A glutamate on a helix, with a cysteine and two leucines nearby, was the landmark of this binding site on a Thoeris anti-defense 2-like domain-containing protein from an unclassified Campylobacter. The binder was a nanobody. All structures and outcomes below were computed, and none was measured.

Target sequence: MKIYEVLNQNKRGMGYFRSSWNIHAFIQMSYTSGIYTLYEVRDTELFKSPFEFSQEDIDASDWQVDNLCALESKLLSIQEANKNKAS

Starting nanobody: QVQLVESGGGVVQAGGSLRLSCAASGSTSDIDFLAWYRQAPGNVRRLVAAIRVGDGIINYEDSVRGRFTISRDNAENTVSLQMNSLKPEDTAIYYCNVRISKEGSNKILVSWGQGTQVTVSS

Here is the predicted structure of the unmutated complex.
């Protein structure tokens, strides 16, 4: 779906991601500021950063939505798997 | 640093109930996400229930929805999991998990408890 399609159908407690991100990242709008935050795993660490839509992101049709707890648990699972490989 | 201690595990008959508790200590003010995970023998650790601190949104894994209840005690820095109508497939080690996200930092820290065994016999 396009980004505007997933945002029009969404409710509180949802996060958004592109299929091309291979479950390594998702975005969430901050409830208090209205700014989007990117949550991602890089190697064995979890990060958050401000997110702004690029033209590529606006043109993309691989946007998906899931609940935030599911997305957060997927990132944790990737982090744990990466830590196991690094040891 | 946040340290987590789980309690309340044990052996119970199918259909029974248990209440797990997780006490957080240390630098707890930046915790933004609390969860219970479980790991059955031979499987990976999987989410059971989670609560987000800022907006209070709760989510449950589908197989426990309606049977398990996560709750947070703001005064005591504890998170609990009330487990009702227990089934043998709920047998696992249950782990408390927190995420810590400081204002002005881009790094998210994660802390895990040591786990508490729950065994449900038929």
């Amino acid at each position: 779906m396009k980004i505007y399609e997933v945002l029009n159908q969404n409710k509180r407690g949802m996060g958004y991601f592109r299929s091309s991100w291979n479950i390594h990242a998702f975005i969430q709008m901050s409830y208090t500021s209205g700014i989007y935050t990117l949550y991602e795993v890089r190697d064995t660490e979890l990060f958050k950063s401000p997110f702004e839509f690029s033209q590529e992101d606006i043109d993309a049709s691989d946007w998906q939505v899931d609940n935030l707890c599911a997305l957060e648990s997927k990132l944790l699972s990737i982090q744990e798997a990466n830590k196991n490989k690094a040891s | 640093q946040v340290q987590l201690v789980e309690s309340g595990g044990g052996v119970v008959q199918a259909g029974g109930s248990l209440r797990l508790s997780c006490a957080a200590s240390g630098s707890t003010s930046d915790i933004d996400f609390l969860a219970w995970y479980r790991q059955a023998p031979g499987n990976v650790r999987r989410l059971v229930a989670a609560i987000r601190v800022g907006d209070g949104i709760i989510n449950y894994e589908d197989s426990v929805r309606g049977r398990f209840t996560i709750s947070r005690d703001n005064a005591e820095n504890t998170v609990s999991l009330q487990m009702n109508s227990l089934k043998p497939e709920d047998t696992a080690i249950y782990y408390c998990n927190v995420r810590i996200s400081k204002e002005g930092s881009n790094k998210i820290l994660v802390s895990w408890g040591q786990g508490t065994q729950v065994t449900v016999s038929s």

Numbering runs sequentially along each chain, with no antibody scheme. The glutamate, target Glu72, formed a salt bridge with binder Arg99. Further along CDR3, binder residues 106 and 108 made backbone hydrogen bonds with a target strand running from Glu45 to Ser49. CDR2 lay by target Gly13 and Gln28, while the framework rested on the helix. Every edit was made in the binder.

## Round 1: F33L/K107T

In CDR1, Phe33 packed on target Cys69 and Glu72. In CDR3, Lys107 lay against target Phe47 and formed a salt bridge with Glu45. F33L/K107T left the nanobody an about equally good binder in the prediction, and was not kept. Both new side chains only grazed the target, suggesting that neither original contact was essential at this stage.

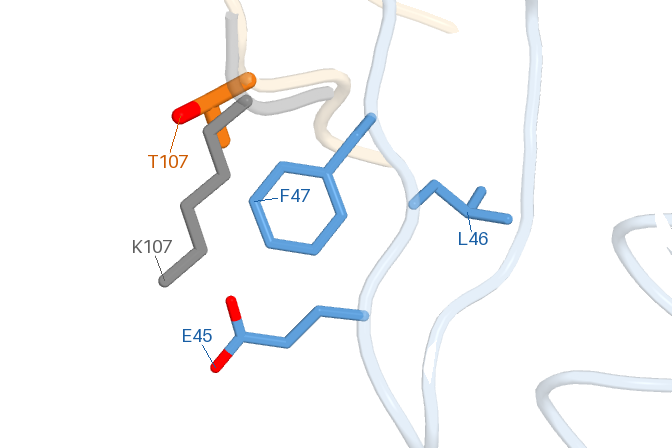
K107T beside target Glu45, Leu46 and Phe47, with the old side chain gray, the new one orange and the target's residues blue. In every panel, a dashed line is a polar contact in that particular model; some don't hold up in repeat predictions, and the text doesn't count them.

## Round 2: A50M/N59D

Both positions were in CDR2, where Ala50 brushed target Cys69 and Asn59 brushed Asn67, Cys69 and Ala70. Under A50M/N59D, the modelled interaction was essentially unaffected, so the starting design stayed. Met50 reached target Leu68 and Asp59 settled against Cys69. The added contacts did not explain the flat result.

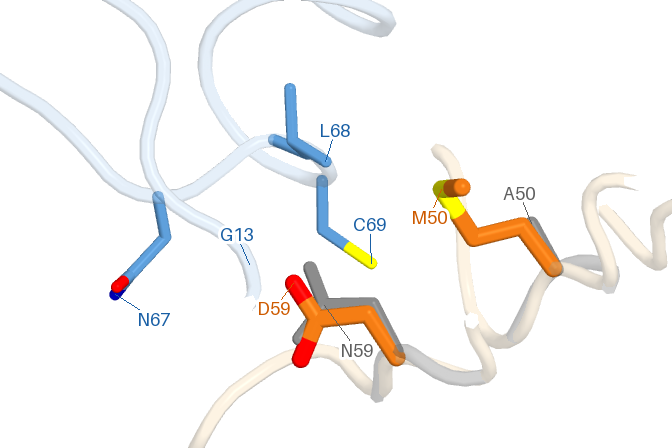
N59D and A50M near target Gly13, Asn67, Leu68 and Cys69, with the old binder laid onto the new pose.

## Round 3: I108L/V110T

Ile108 packed against target Tyr39, Leu46, Phe47 and Lys48, and paired its backbone with Leu46. Val110 touched target Leu76. What I108L/V110T did was boost predicted binding greatly, making this the best design so far.

Leu108 kept all of isoleucine's partners, while Thr110 had no steady contact. Binder Ser101 lost its hydrogen bond to target Lys48, but framework residues 45 to 47 gained contacts with target Ser73 and Leu76. The nanobody may have seated itself better on the helix, though neither edit could be credited alone.

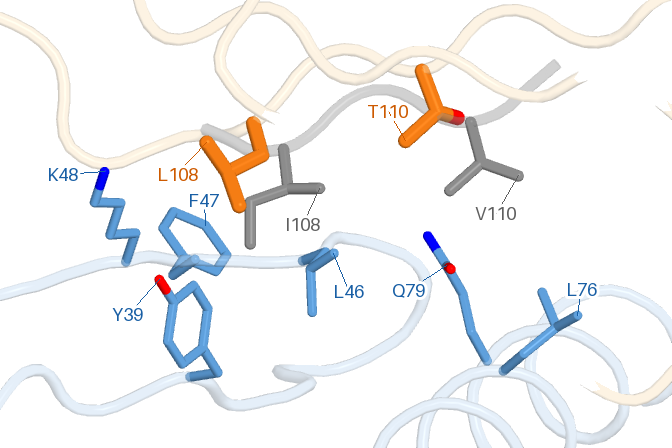
I108L and V110T with target Tyr39, Leu46, Phe47, Lys48, Leu76 and Gln79.

## Round 4: I57W/N106W

Ile57 in CDR2 now rested on target Tyr31, and Asn106 paired its backbone with target Lys48. I57W/N106W left a far weaker predicted binder and was dropped. The complex could not be modelled reliably, so the new contacts were unknown. Tryptophan may have been too bulky at either position.

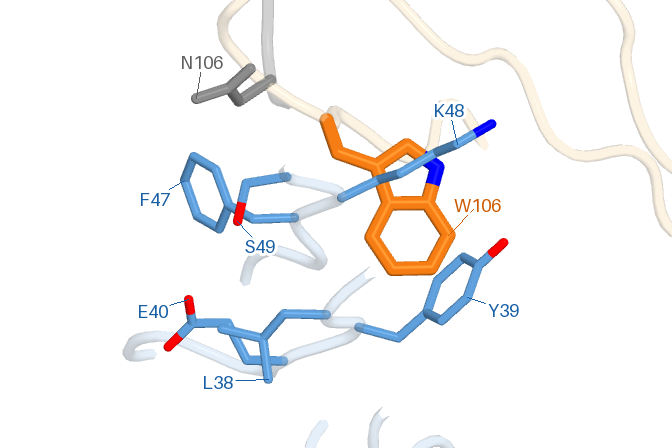
N106W laid onto the earlier design's pose, near target Tyr39, Phe47, Lys48 and Ser49.

## Round 5: R52V/K107N

Arg52 in CDR2 had begun on target Gln28 and Leu68, but by now formed a salt bridge with Glu72. Lys107 still held target Glu45 and Phe47. Under R52V/K107N, interaction was predicted to be strongly disfavoured, and the pair was discarded.

Val52 lost steady contact, whereas Asn107 still touched target Phe47 and hydrogen-bonded to Glu45. Since round 1 had tolerated losing the lysine, shortening residue 52 was the likelier cause.

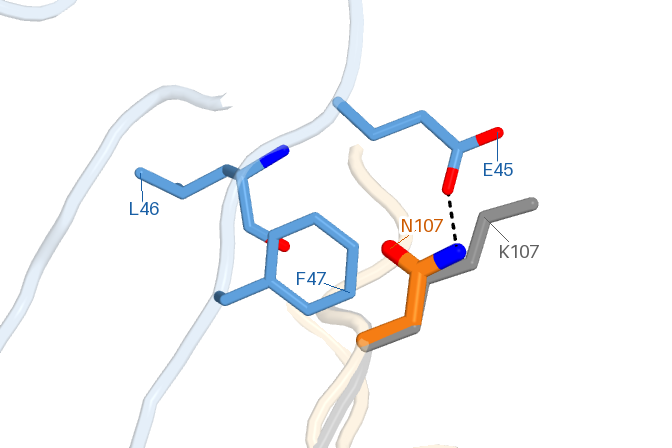
K107N beside target Glu45, Leu46 and Phe47.

## Round 6: R52T/N59R

This pair replaced the arginine bridging to target Glu72 and also Asn59, which then packed on target Leu68. R52T/N59R reduced computed binding and was not carried forward. Thr52 had no lasting contact, while Arg59 kept target Leu68 and formed its own salt bridge with Glu72. Supplying the charge from another position apparently did not replace a long side chain at 52.

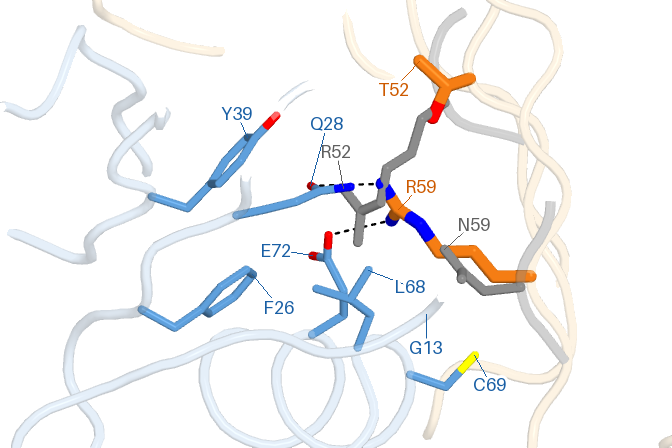
N59R and R52T among target Gln28, Tyr39, Leu68, Cys69 and Glu72.

## Round 7: R52Y/K107R

Arg52 and Lys107 each formed a salt bridge, with target Glu72 and Glu45 respectively. R52Y/K107R left the nanobody a stronger predicted binder, and it became the best design so far.

Tyr52 packed on target Gln28, Tyr39, Leu68 and Glu72, and hydrogen-bonded to that glutamate. The backbone of binder Gly54 and Asp55 gained hydrogen bonds to target Thr32 and Tyr31. Arg107 simply repeated lysine's contacts. Tyrosine was therefore the likelier contributor, offering a broad ring for packing and a hydroxyl suited to a carboxylate.

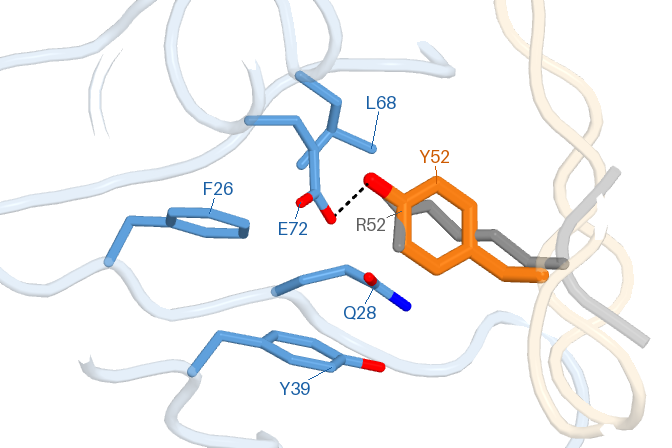
R52Y among target Phe26, Gln28, Tyr39, Leu68 and Glu72.

## Round 8: Y52R/I57V/N59G/L108P

Tyr52 held its new contacts, Ile57 lay on target Gln28 and Tyr31, and Asn59 touched target Gly13 and hydrogen-bonded to Asn67. Leu108 paired with the target strand. Under Y52R/I57V/N59G/L108P, the modelled interaction was heavily disfavoured, and the variant was set aside.

No trustworthy pose emerged. Proline lacks the amide hydrogen used in strand pairing, which made L108P a suspect, but three CDR2 side chains had changed as well.

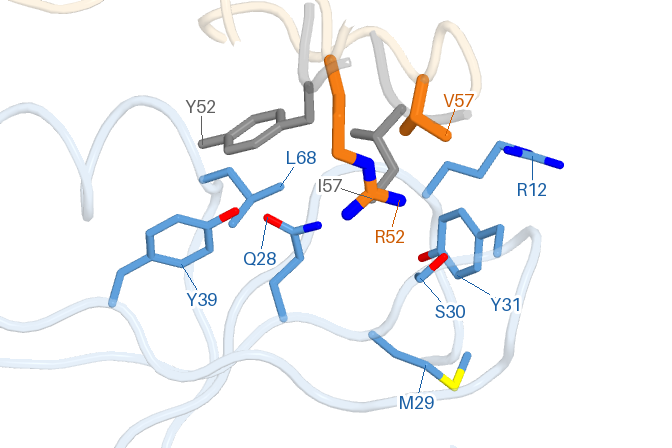
Y52R and I57V laid onto the earlier design's pose, near target Arg12, Gln28, Tyr31, Tyr39 and Leu68.

## Round 9: F33L/I57L/N106T/T110N

Phe33 touched target Glu72, Ile57 lay on target Gln28 and Tyr31, and Asn106 paired with target Lys48. Thr110 had no steady partner. F33L/I57L/N106T/T110N boosted predicted binding, and all four edits passed into the best design so far.

Leu57 packed on target Arg12, and Thr106 preserved the backbone pairing. Leu33 and Asn110 touched only lightly, and a few contacts vanished, including that of binder Tyr52 with target Tyr39. Threonine's preference for strands may have helped, but the contacts gave no clear explanation.

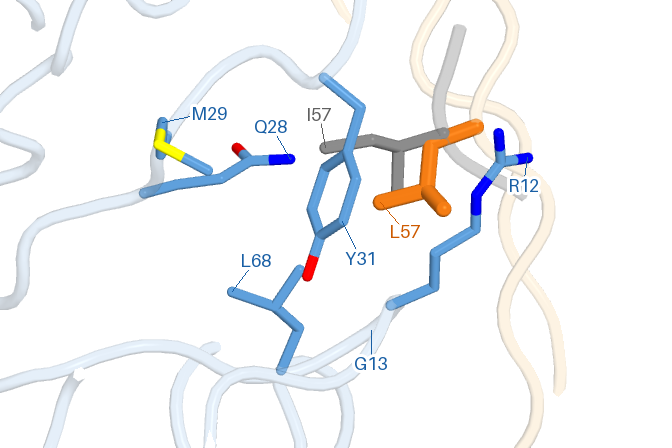
I57L near target Arg12, Gly13, Gln28 and Tyr31.

## Round 10: N59D/R107T

Asn59 now hydrogen-bonded to target Asn67 and the backbone of Gly13, while Arg107 held target Glu45 and Phe47. N59D/R107T left a weaker predicted binder and was dropped.

Both replacements made only glancing contact. Binder Asp32 also stopped packing on target Lys48, and binder Tyr60 lost its hydrogen bond to target Asn67. Each edit had been tolerated in an earlier pair, but Asn59 had since acquired hydrogen bonds that aspartate, lacking a side-chain donor, probably could not reproduce.

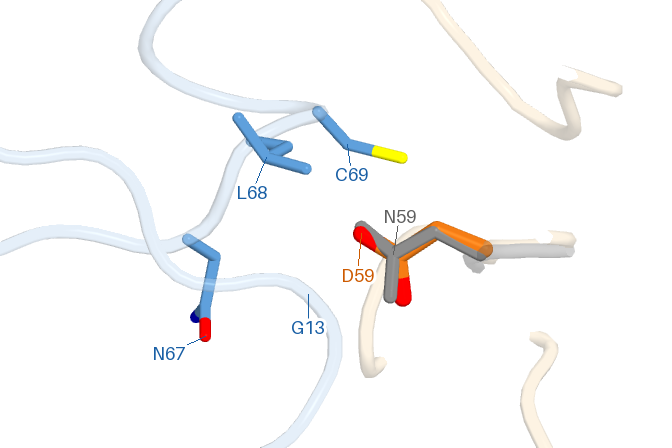
N59D beside target Gly13, Asn67, Leu68 and Cys69.

## Round 11: L33D/Y52L/S101P/R107E

Leu33 and Ser101 lightly touched target Glu72 and Lys48 respectively. Tyr52 packed on target Gln28, Leu68 and Glu72, and Arg107 bridged to target Glu45. Under L33D/Y52L/S101P/R107E, interaction was computed to be strongly disfavoured, and nothing was kept.

Asp33 and Leu52 only skimmed the surface, Pro101 had no steady contact, and binder Asn59 lost its hydrogen bonds. Glu107 put a negative charge beside target Glu45. Repulsion and the missing ring were both plausible causes.

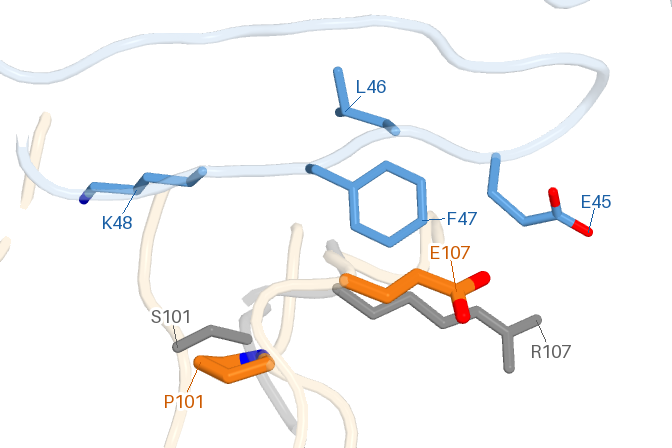
R107E and S101P along target Glu45, Leu46, Phe47 and Lys48.

## Round 12: R99N/T106L

Arg99 packed on target Leu46 and formed a salt bridge with Glu72, and Thr106 paired with target Lys48. R99N/T106L sharply reduced predicted binding and was rejected. The model gave no dependable placement. Asparagine had neither arginine's reach nor its charge, but leucine at 106 could equally have disturbed the strand pairing.

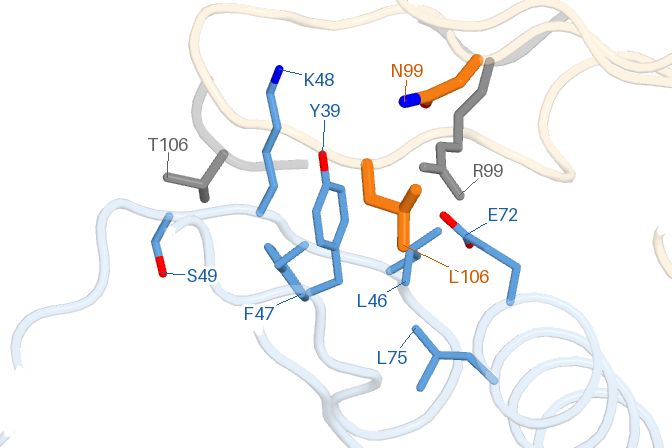
T106L and R99N laid onto the earlier design's pose, near target Leu46, Lys48, Ser49 and Glu72.

## Round 13: N59S/L108T

Asn59 linked target Gly13 and Asn67, while Leu108 covered target Tyr39, Leu46, Phe47 and Lys48. N59S/L108T left the nanobody a weaker binder in the model, so the best design so far stood.

Ser59 lost the hydrogen bonds. Thr108 retained the backbone pairing and added a hydrogen bond, but packed only on target Leu46. Both side chains were probably too short to fill their predecessors' roles.

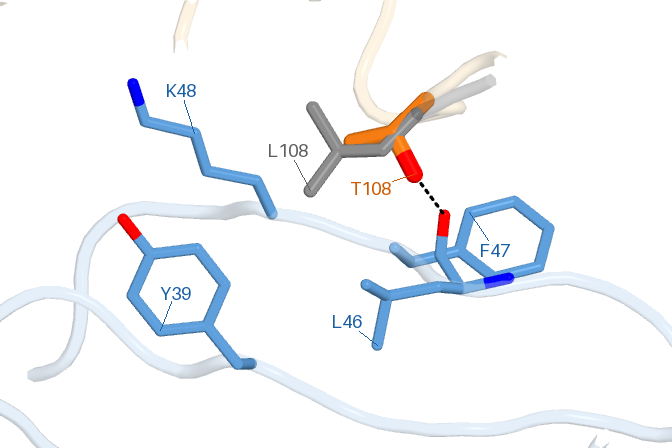
L108T against target Tyr39, Leu46, Phe47 and Lys48.

## Round 14: S101T/R107K

Ser101 brushed target Lys48, and Arg107 engaged target Glu45 and Phe47. Under S101T/R107K, the predicted interaction was about unchanged, and the edits were not adopted. Both replacements reproduced the old contacts. The apparent equivalence of lysine and arginine supported tyrosine as the main source of the gain in round 7.

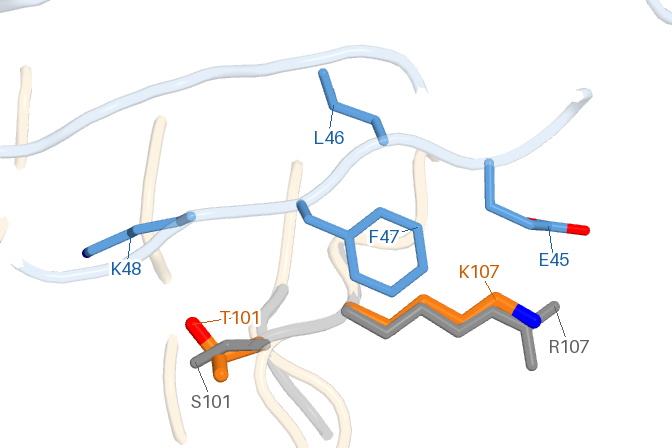
R107K and S101T along target Glu45, Leu46, Phe47 and Lys48.

## Round 15: Y52I/L108Q

Tyr52 spanned target Gln28, Leu68 and Glu72, and Leu108 packed between target Tyr39 and the paired strand. What Y52I/L108Q did was reduce modelled binding greatly, and it was discarded.

Ile52 merely grazed target Gln28. Gln108 kept the strand contacts but lost target Tyr39, and binder Arg99 came off target Leu46. Isoleucine seemed to lack the reach needed at 52, while polar glutamine probably suited the greasy patch at 108 poorly.

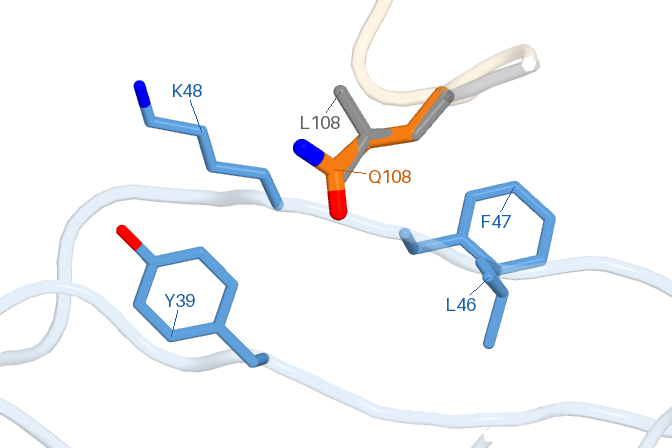
L108Q against target Tyr39, Leu46, Phe47 and Lys48.

## Round 16: D55Q/R107L

Asp55 in CDR2 hovered over target residues 28 to 32, and Arg107 bridged to target Glu45. D55Q/R107L left an about equally good predicted binder and was not taken up.

Gln55 hydrogen-bonded to target Gln28 and Tyr39 and paired its backbone with Tyr31. Leu107 still packed on target Glu45 and Phe47, without a salt bridge. Either that bridge mattered little or the new CDR2 contacts offset its loss.

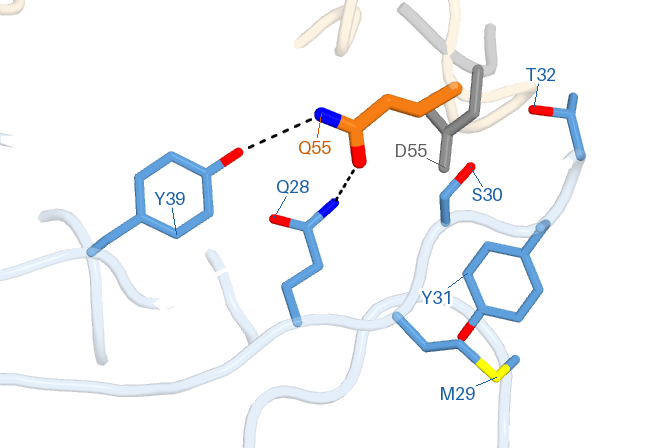
D55Q near target Gln28, Ser30, Tyr31, Thr32 and Tyr39.

## Round 17: T106L/R107P

Thr106 paired with target Lys48, and Arg107 lay across target Glu45 and Phe47. Under T106L/R107P, interaction was predicted to be strongly disfavoured, and the pair was dropped. The pose was too uncertain to read. Proline could have distorted the paired segment, although T106L had also been present when the pose was lost in round 12.

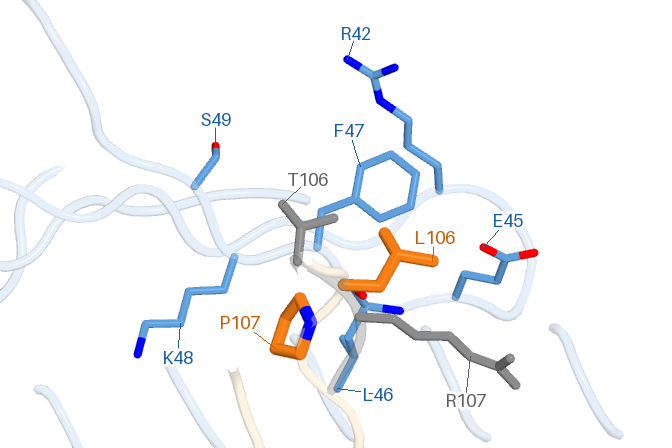
T106L and R107P laid onto the earlier design's pose, along target Glu45, Leu46, Phe47, Lys48 and Ser49.

## The resulting design

The overall best was the design from round 9, carrying F33L/R52Y/I57L/N106T/K107R/I108L/V110N relative to the start. It was predicted to bind far better than the starting nanobody, with a confidently modelled interface.

Final sequence: QVQLVESGGGVVQAGGSLRLSCAASGSTSDIDLLAWYRQAPGNVRRLVAAIYVGDGLINYEDSVRGRFTISRDNAENTVSLQMNSLKPEDTAIYYCNVRISKEGSTRLLNSWGQGTQVTVSS

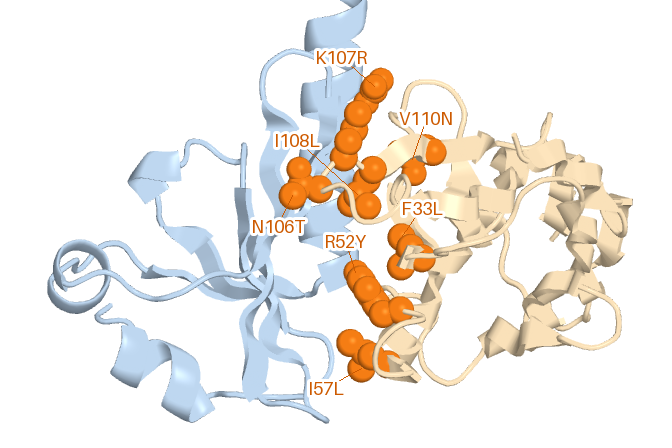
The whole final complex, with the target pale blue, the binder pale orange and side chains that differ from the start as orange spheres.

## What this target wants

The predictions favoured a CDR3 that paired its backbone with target Leu46 and Lys48. That meant a modest side chain at binder 106, such as threonine or asparagine, and hydrophobic leucine at 108 to reach target Tyr39. At 107, arginine or lysine complemented target Glu45, although neutral residues were sometimes tolerated.

Around target Glu72, the predictions favoured keeping binder Arg99 for the salt bridge and placing tyrosine at 52 for packing and a hydrogen bond. Binder Asn59 suited target Gly13 and Asn67, while framework Tyr37, Leu47 and Trp112 covered the helix. Positions 33 and 110 contributed little direct contact by the end.

The choices to avoid were short or aliphatic side chains at 52, polar ones at 108, bulky ones at 106, an acid at 107 and proline in the paired segment. Each was tried only alongside other edits, so these cautions remained inferences from the models.